Biochemist: The target is a DUF2188 domain-containing protein from an unclassified Nitrobacter: MQERNMGLASYEVFEKGRSWIVLHDGKADHEYATKEAAFEAAVGAASVAIREGDEVHISVTGEAGH

The starting design is an 80-residue minibinder: DPNEENPSFTVDPKNKPARRAFEIIADIVLNAKSKLRAIKIIKQRFALAKGDPEIRKIVKNMLKILISIVKEEEKKKKKQ

Folding the sequences together gives this model.
């Protein structure tokens, strides 16, 4: 694991096709079948980042309009 | 709808009350029997968080996200 500067750990959840993606600082780790699964993964990762001293940002986006 | 906002929030670990609130909310989200139950517990637990704007932002946006998850799950179950 590479050490990085203390700062902001960003978790962005968005829908891509029929899947849900979690971006961690712009990098996609896994695809999830549901919004719930993706969000739970983001929350778990953010909890760890907070314990490590990072500020965390969580954003959940989806396609608006329907 | 172009005017729908995407919920987001930030947690500053130096704001210890906000950090603790996030940790409590995260535990509720990950362990509740359903996201509907998580919503109820969070609303009850944080009904008095009126004085800390960072905690209020976390709670508000967490509830928006959980409600959207419930709506998404309801749509999928009706198709089955």
């Amino acid at each position: 694991m590479q050490e990085r500067n203390m700062g902001l750990a960003s978790y962005e959840v968005f829908e891509k096709g029929r899947s849900w993606i979690v971006l961690h600082d712009g990098k996609a780790d896994h695809e999830y079948a549901t919004k719930e699964a993706a969000f739970e993964a983001a929350v778990g990762a953010a909890s760890v980042a907070i314990r490590e001293g990072d500020e965390v940002h969580i954003s959940v986006t989806g396609e608006a309009g329907h | 709808d172009p005017n729908e906002e995407n919920p987001s929030f930030t947690v500053d670990p130096k704001n210890k009350p906000a950090r603790r609130a996030f940790e409590i909310i995260a535990d509720i989200v990950l362990n509740a029997k359903s996201k509907l139950r998580a919503i109820k517990i969070i609303k009850q637990r944080f009904a008095l968080a009126k004085g800390d704007p960072e905690i209020r932002k976390i709670v508000k946006n967490m509830l928006k996200i959980l409600i959207s998850i419930v709506k998404e799950e309801e749509k999928k179950k009706k198709k089955q």

How does it sit?

Structural biologist: Nothing here was assayed; the structures and all effects on binding are a model's predictions. The binder's strand pairs with a target strand, with backbone hydrogen bonds from Pro7, Phe9 and Val11 to target Val60, Ile58 and Val56. Binder Phe22, Leu30, Met62, Ile65 and Ile69 cover the target's helix, while binder Lys35 forms salt bridges with target Glu36 and Glu40.

Biochemist: Taking that as the working design, what do the binder swaps Asn6Asp, Phe9Tyr, Arg19Lys and Ile65Leu do?

Structural biologist: That design ranks worse. Asp6 loses asparagine's packing on target Thr61, while the other three keep their contacts. Tyr9 even adds a backbone hydrogen bond to target His57, but its hydroxyl may suit the nonpolar surroundings poorly.

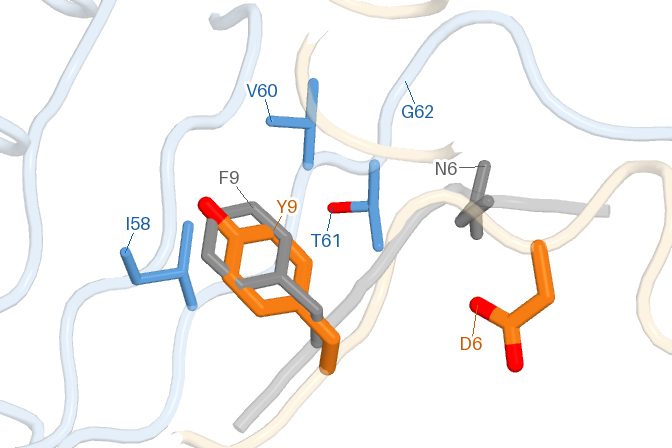
Phe9Tyr and Asn6Asp near target Ile58 and Thr61, with old side chains gray, new ones orange and target residues blue. Throughout, dashed lines are the polar contacts of just the one model drawn; the text follows the consensus of the predictions, so the two can differ.

Biochemist: What about Glu23Asp, Leu30Phe, Ile69Met and Glu72Asp?

Structural biologist: They come out behind in the prediction. Phe30 additionally reaches target Gly44 and Met69 keeps isoleucine's partners, but binder Lys35 loses its salt bridge to target Glu36, and Pro13 leaves target Ile50. The bulkier ring may shift the binder.

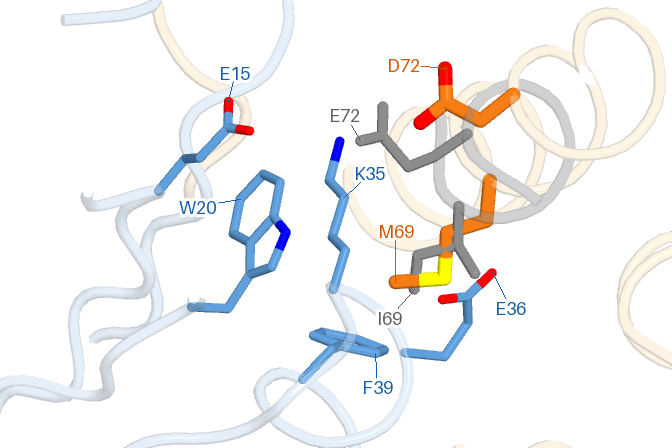
Ile69Met and Glu72Asp near target Lys35, Glu36 and Phe39.

Biochemist: And Ser8Ala, Phe9Tyr, Arg19Tyr and Ile69Val?

Structural biologist: The design is inferior by the score. The first three retain their contacts, but Val69, a carbon smaller than isoleucine, no longer reaches target Phe39, plausibly loosening the hydrophobic packing.

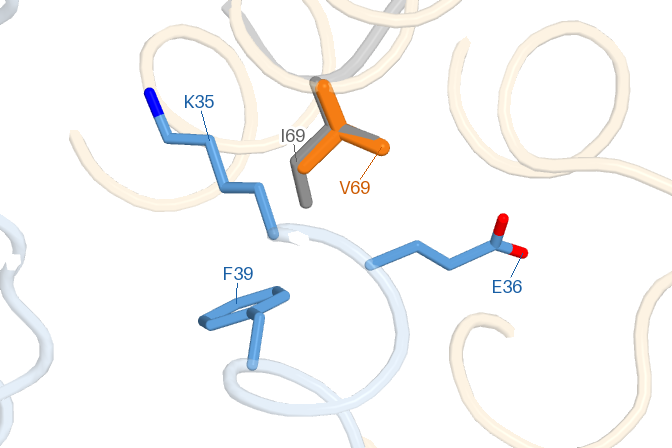
Ile69Val beside target Lys35, Glu36 and Phe39.

Biochemist: How do Pro7Ser, Leu66Phe, Ile69Arg and Glu72Phe fare?

Structural biologist: They rank far worse. Arg69 keeps target Glu36 but loses target Lys35 and Phe39, and the salt bridge to target Glu40 disappears. A charged side chain probably substitutes poorly for isoleucine against an aromatic ring.

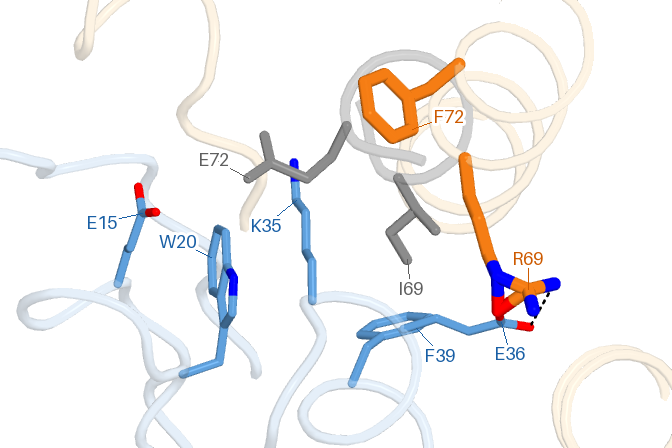
Ile69Arg and Glu72Phe near target Lys35, Glu36 and Phe39.

Biochemist: What of Arg19Gln, Phe22Asp, Leu66Ile and Ile69Leu?

Structural biologist: The set is computed to be strongly unfavorable. The binder cannot be placed reliably, so its new contacts are unknown. Phe22 had covered target Ala46, Ser47, Ile50 and Ile58; putting a charge on that largely nonpolar patch is a likely cause.

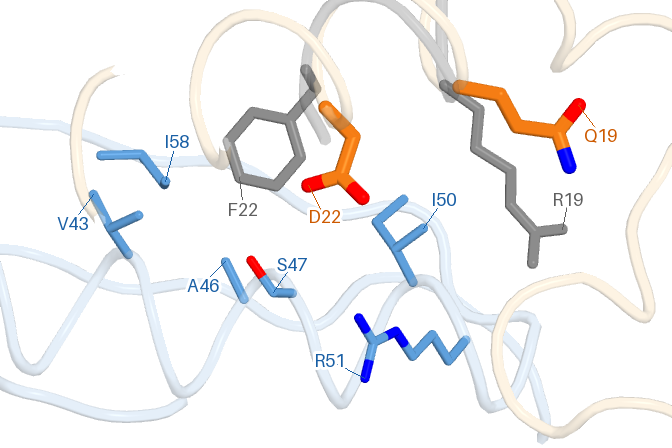
Phe22Asp and Arg19Gln, overlaid on the earlier design's pose, near target Ala46, Ile50 and Ile58.

Biochemist: And Glu4Arg, Arg19Lys, Leu30Val and Glu73Gln?

Structural biologist: That ranks about the same. Gln73 replaces a like-charge approach to target Glu36 with a hydrogen bond, while the shorter Val30 loses target Glu40 and Val43. These effects may cancel.

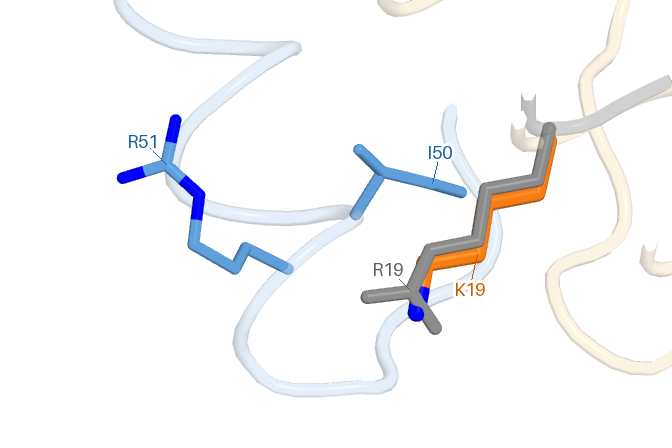
Arg19Lys beside target Ile50 and Arg51.

Biochemist: What happens with Lys35Leu, Ser68Asn, Ile69Val and Glu73Gln?

Structural biologist: The design comes out behind in the prediction. Neutral Leu35 cannot form the salt bridges to target Glu36 and Glu40, and Val69 again falls short of target Phe39. Here Gln73 merely rests against target Glu36.

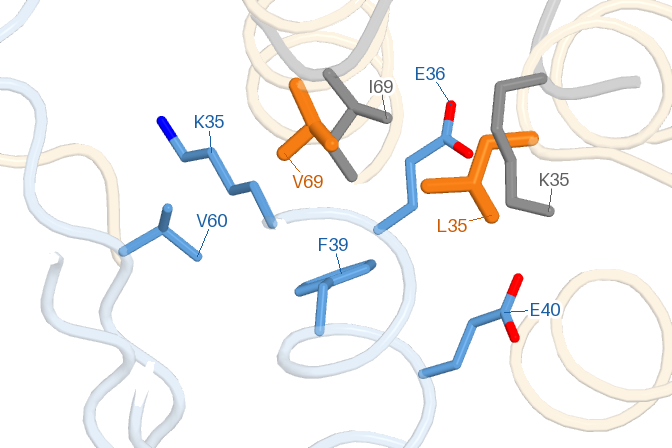
Ile69Val and Lys35Leu near target Glu36, Phe39 and Glu40.

Biochemist: How about Asn3Val, Asn6Thr, Pro7Tyr and Lys75Arg?

Structural biologist: This ranks better and becomes the working design. Position 3, previously unengaged, gains a backbone hydrogen bond with target Ala64. Thr6 turns packing on target Thr61 into a hydrogen bond, and Tyr7 keeps the backbone bond to target Val60. Valine, threonine and tyrosine favor extended backbones, which may help lengthen the pairing, though no swap is isolated.

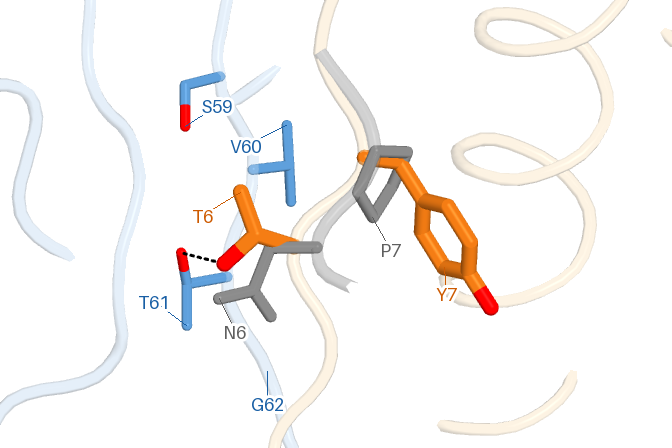
Pro7Tyr and Asn6Thr along target Val60 and Thr61.

Biochemist: From there, what about Ser8His, Glu23Val, Ser68Trp and Ile69Tyr?

Structural biologist: They are far inferior by the score. Trp68 trades serine's hydrogen bond to target Lys35 for broad packing, while Tyr69 bonds to target Glu36 but loses target Phe39. Two large neighboring rings may crowd the site.

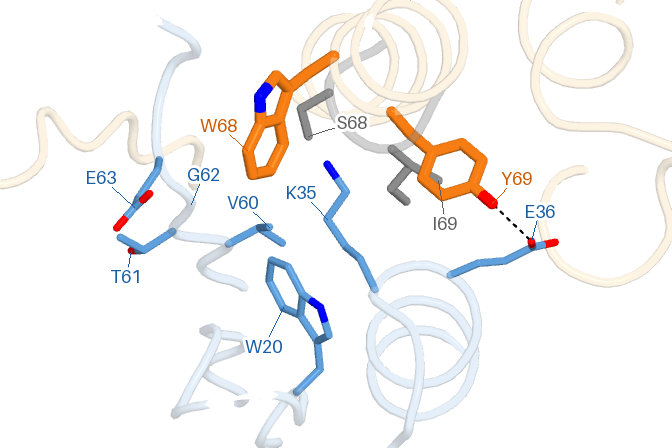
Ser68Trp and Ile69Tyr near target Trp20, Lys35 and Glu36.

Biochemist: And Val3Leu, Phe9Trp, Val29His and Leu66Met?

Structural biologist: That design ranks far worse. Leu3 loses the backbone bond to target Ala64. Around target Phe39, Trp9 moves in, Met66 withdraws and polar His29 replaces valine, perhaps disturbing a close hydrophobic fit.

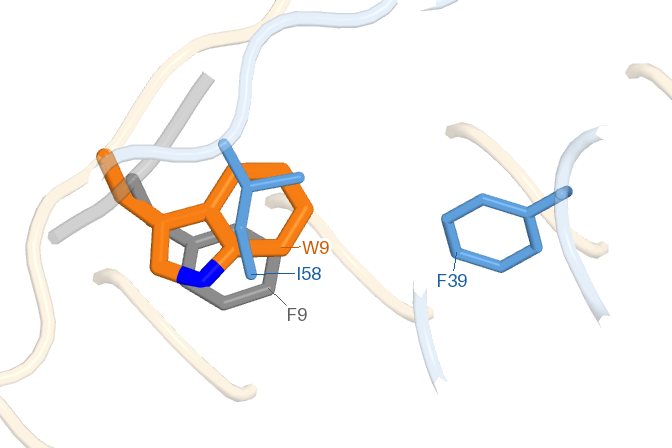
Phe9Trp beside target Phe39 and Ile58.

Biochemist: What do Glu4Arg, Pro13Ala, Lys35Leu and Glu73Arg do?

Structural biologist: They come out roughly level in the prediction. Of proline's partners, Ala13 retains only target Glu55, and Leu35 gives up lysine's salt bridges. Arg73 may compensate by turning repulsion from target Glu36 into a salt bridge.

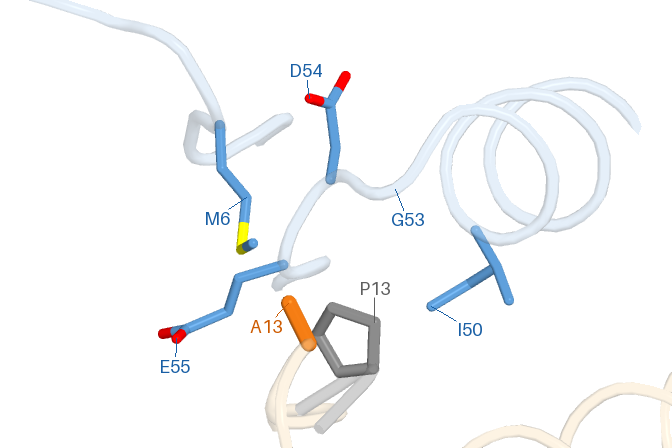
Pro13Ala near target Ile50, Gly53, Asp54 and Glu55.

Biochemist: And Val11Pro, Pro13Asn, Ile65Val and Lys71Thr?

Structural biologist: These are computed to be highly unfavorable. Pro11 has no amide hydrogen and loses the backbone bond to target Val56, probably fraying the pairing. Asn13 only grazes the surface proline covered, and the bond to target Ala64 also goes.

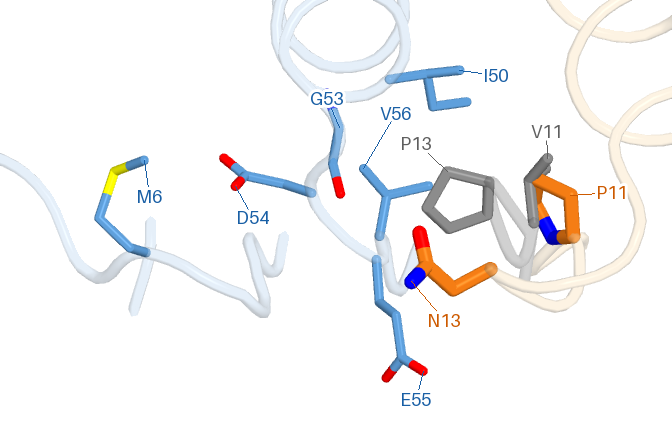
Pro13Asn and Val11Pro near target Ile50, Glu55 and Val56.

Biochemist: What about Tyr7Glu, Thr10Ile, Val29Leu and Glu72His?

Structural biologist: The design falls far behind in the prediction. His72 removes a like charge near target Glu15 and lies against target Trp20, but Val11 loses packing on target Val56, as does Leu30 on target Val43. The contacts don't clearly explain so large a drop.

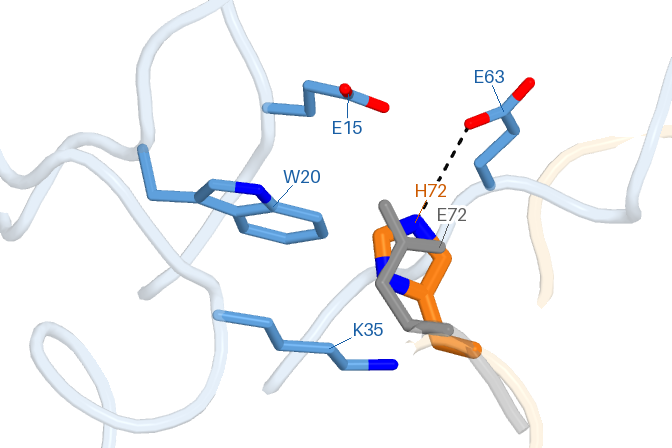
Glu72His near target Glu15 and Trp20.

Biochemist: How do Glu4Pro, Ser8Arg, Phe9Tyr and Asp12Thr fare?

Structural biologist: They rank far worse. Arg8 and Tyr9 keep the old partners, but position 4 slips from target Thr61 and Gly62 to target Ala64, whose backbone bond with Val3 breaks. Proline may distort the start of the strand.

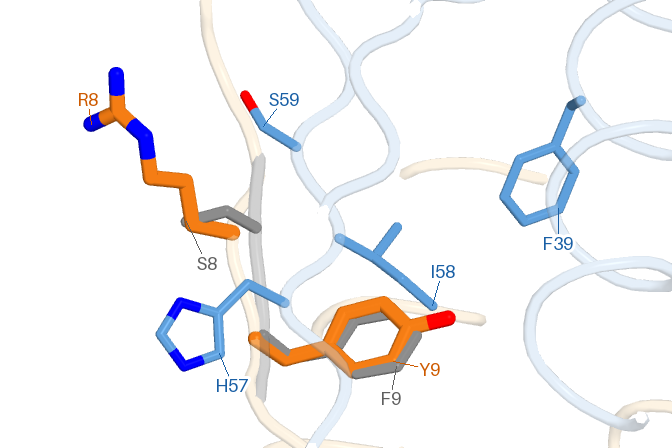
Phe9Tyr and Ser8Arg near target Ile58 and Ser59.

Biochemist: And Glu5Ala, Thr6Glu, Phe9Leu and Ile65Gly?

Structural biologist: By the score, that is greatly inferior. Ala5 and Glu6 lose the hydrogen bonds to target Gly62 and Thr61, Leu9 stops packing against target Ile58, and Gly65 has no side chain to cover target Phe39 and Val60. Both pairing and hydrophobic burial appear to suffer.

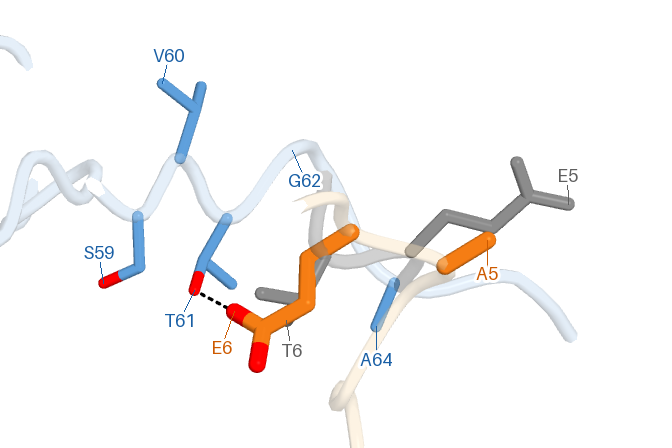
Thr6Glu and Glu5Ala along target Thr61, Gly62 and Ala64.

Biochemist: What of Glu23Leu, Lys71Ala, Glu73Gln and Lys79Ala?

Structural biologist: The set comes out ahead in the prediction and joins the working design. Where Glu23 only brushed target Ile50, Leu23 settles against target Ser47, Ile50 and Arg51. Gln73 hydrogen-bonds to target Glu36, and the alanines make little or no contact. Added nonpolar packing and reduced repulsion may both contribute.

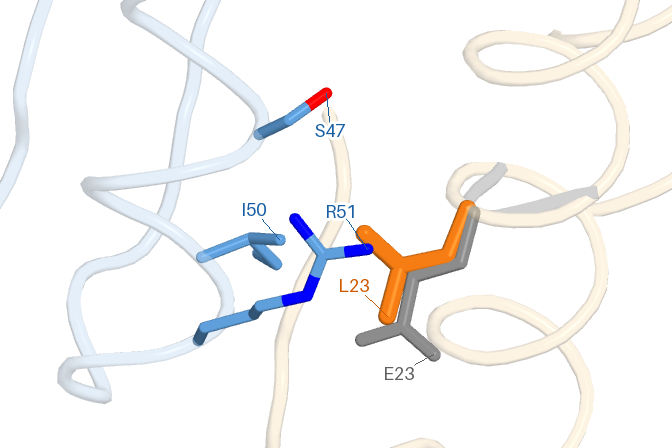
Glu23Leu beside target Ser47, Ile50 and Arg51.

Biochemist: From there, what do Phe9Leu, Leu23Tyr, Glu74Arg and Arg75Met do?

Structural biologist: They are computed to be unfavorable. Tyr23 bonds to the backbone of target Arg51 but leaves target Ser47, and Met75 forfeits arginine's salt bridge with target Glu63. Either loss could matter; Leu9 keeps its contacts this time.

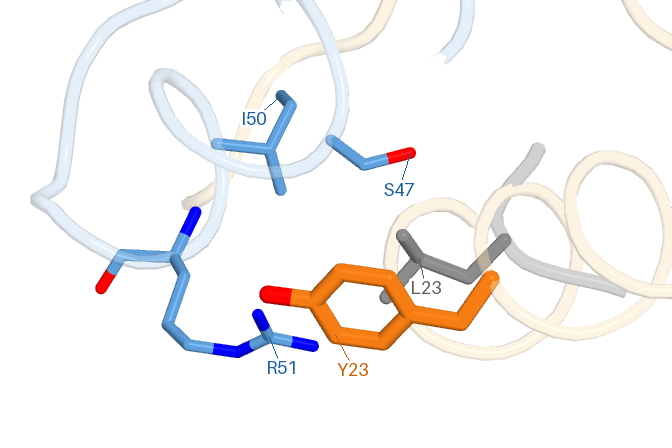
Leu23Tyr beside target Ser47, Ile50 and Arg51.

Biochemist: And Glu5Phe, Ser8Gly, Phe22His and Arg75Trp?

Structural biologist: That design ranks far worse. Phe5 keeps the backbone bond to target Gly62, but His22 only skims phenylalanine's patch, Gly8 loses packing on target Ser59, and Trp75 loses target Glu63. Glycine's flexibility may also destabilize the strand.

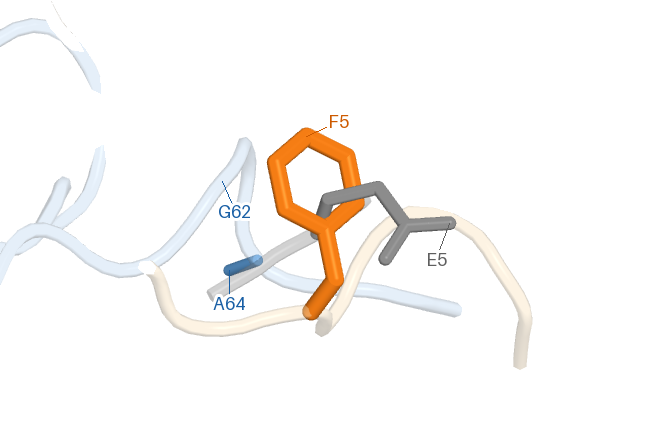
Glu5Phe near target Gly62 and Ala64.

Biochemist: Which design is best overall?

Structural biologist: The one carrying Asn3Val, Asn6Thr, Pro7Tyr, Glu23Leu, Lys71Ala, Glu73Gln, Lys75Arg and Lys79Ala. It ranks far better than the start, with a confidently predicted interface: DPVEETYSFTVDPKNKPARRAFLIIADIVLNAKSKLRAIKIIKQRFALAKGDPEIRKIVKNMLKILISIVAEQERKKKAQ

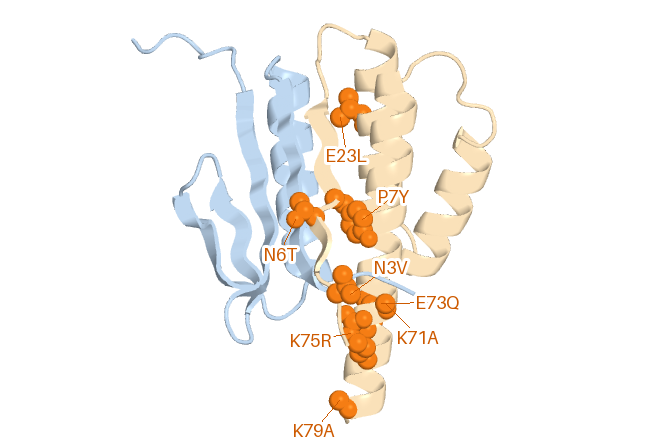
The final complex, with the target pale blue, the binder pale orange and side chains changed from the start as orange spheres.

Biochemist: So what does this target want from a binder?

Structural biologist: The swaps came in groups, so individual preferences are inferences. The predictions favor long backbone pairing, from binder Val3 to Val11 along target Ala64 to Val56, with threonine at 6. They favor well-fitted hydrophobic side chains: Phe9 on target Ile58, Phe22 and Leu23 around target Ile50, and Val29, Met62, Ile65, Leu66 and Ile69 around target Phe39. Near the target's acids they favor positive or neutral polar partners: binder Lys35 for target Glu36 and Glu40, Gln73 for target Glu36, and Arg75 for target Glu63.

They argue against adding proline or glycine to the binder's strand, making position 22 polar, shrinking Ile65, putting large rings at 68 and 69, or replacing Phe9 or Ile69 even with close relatives.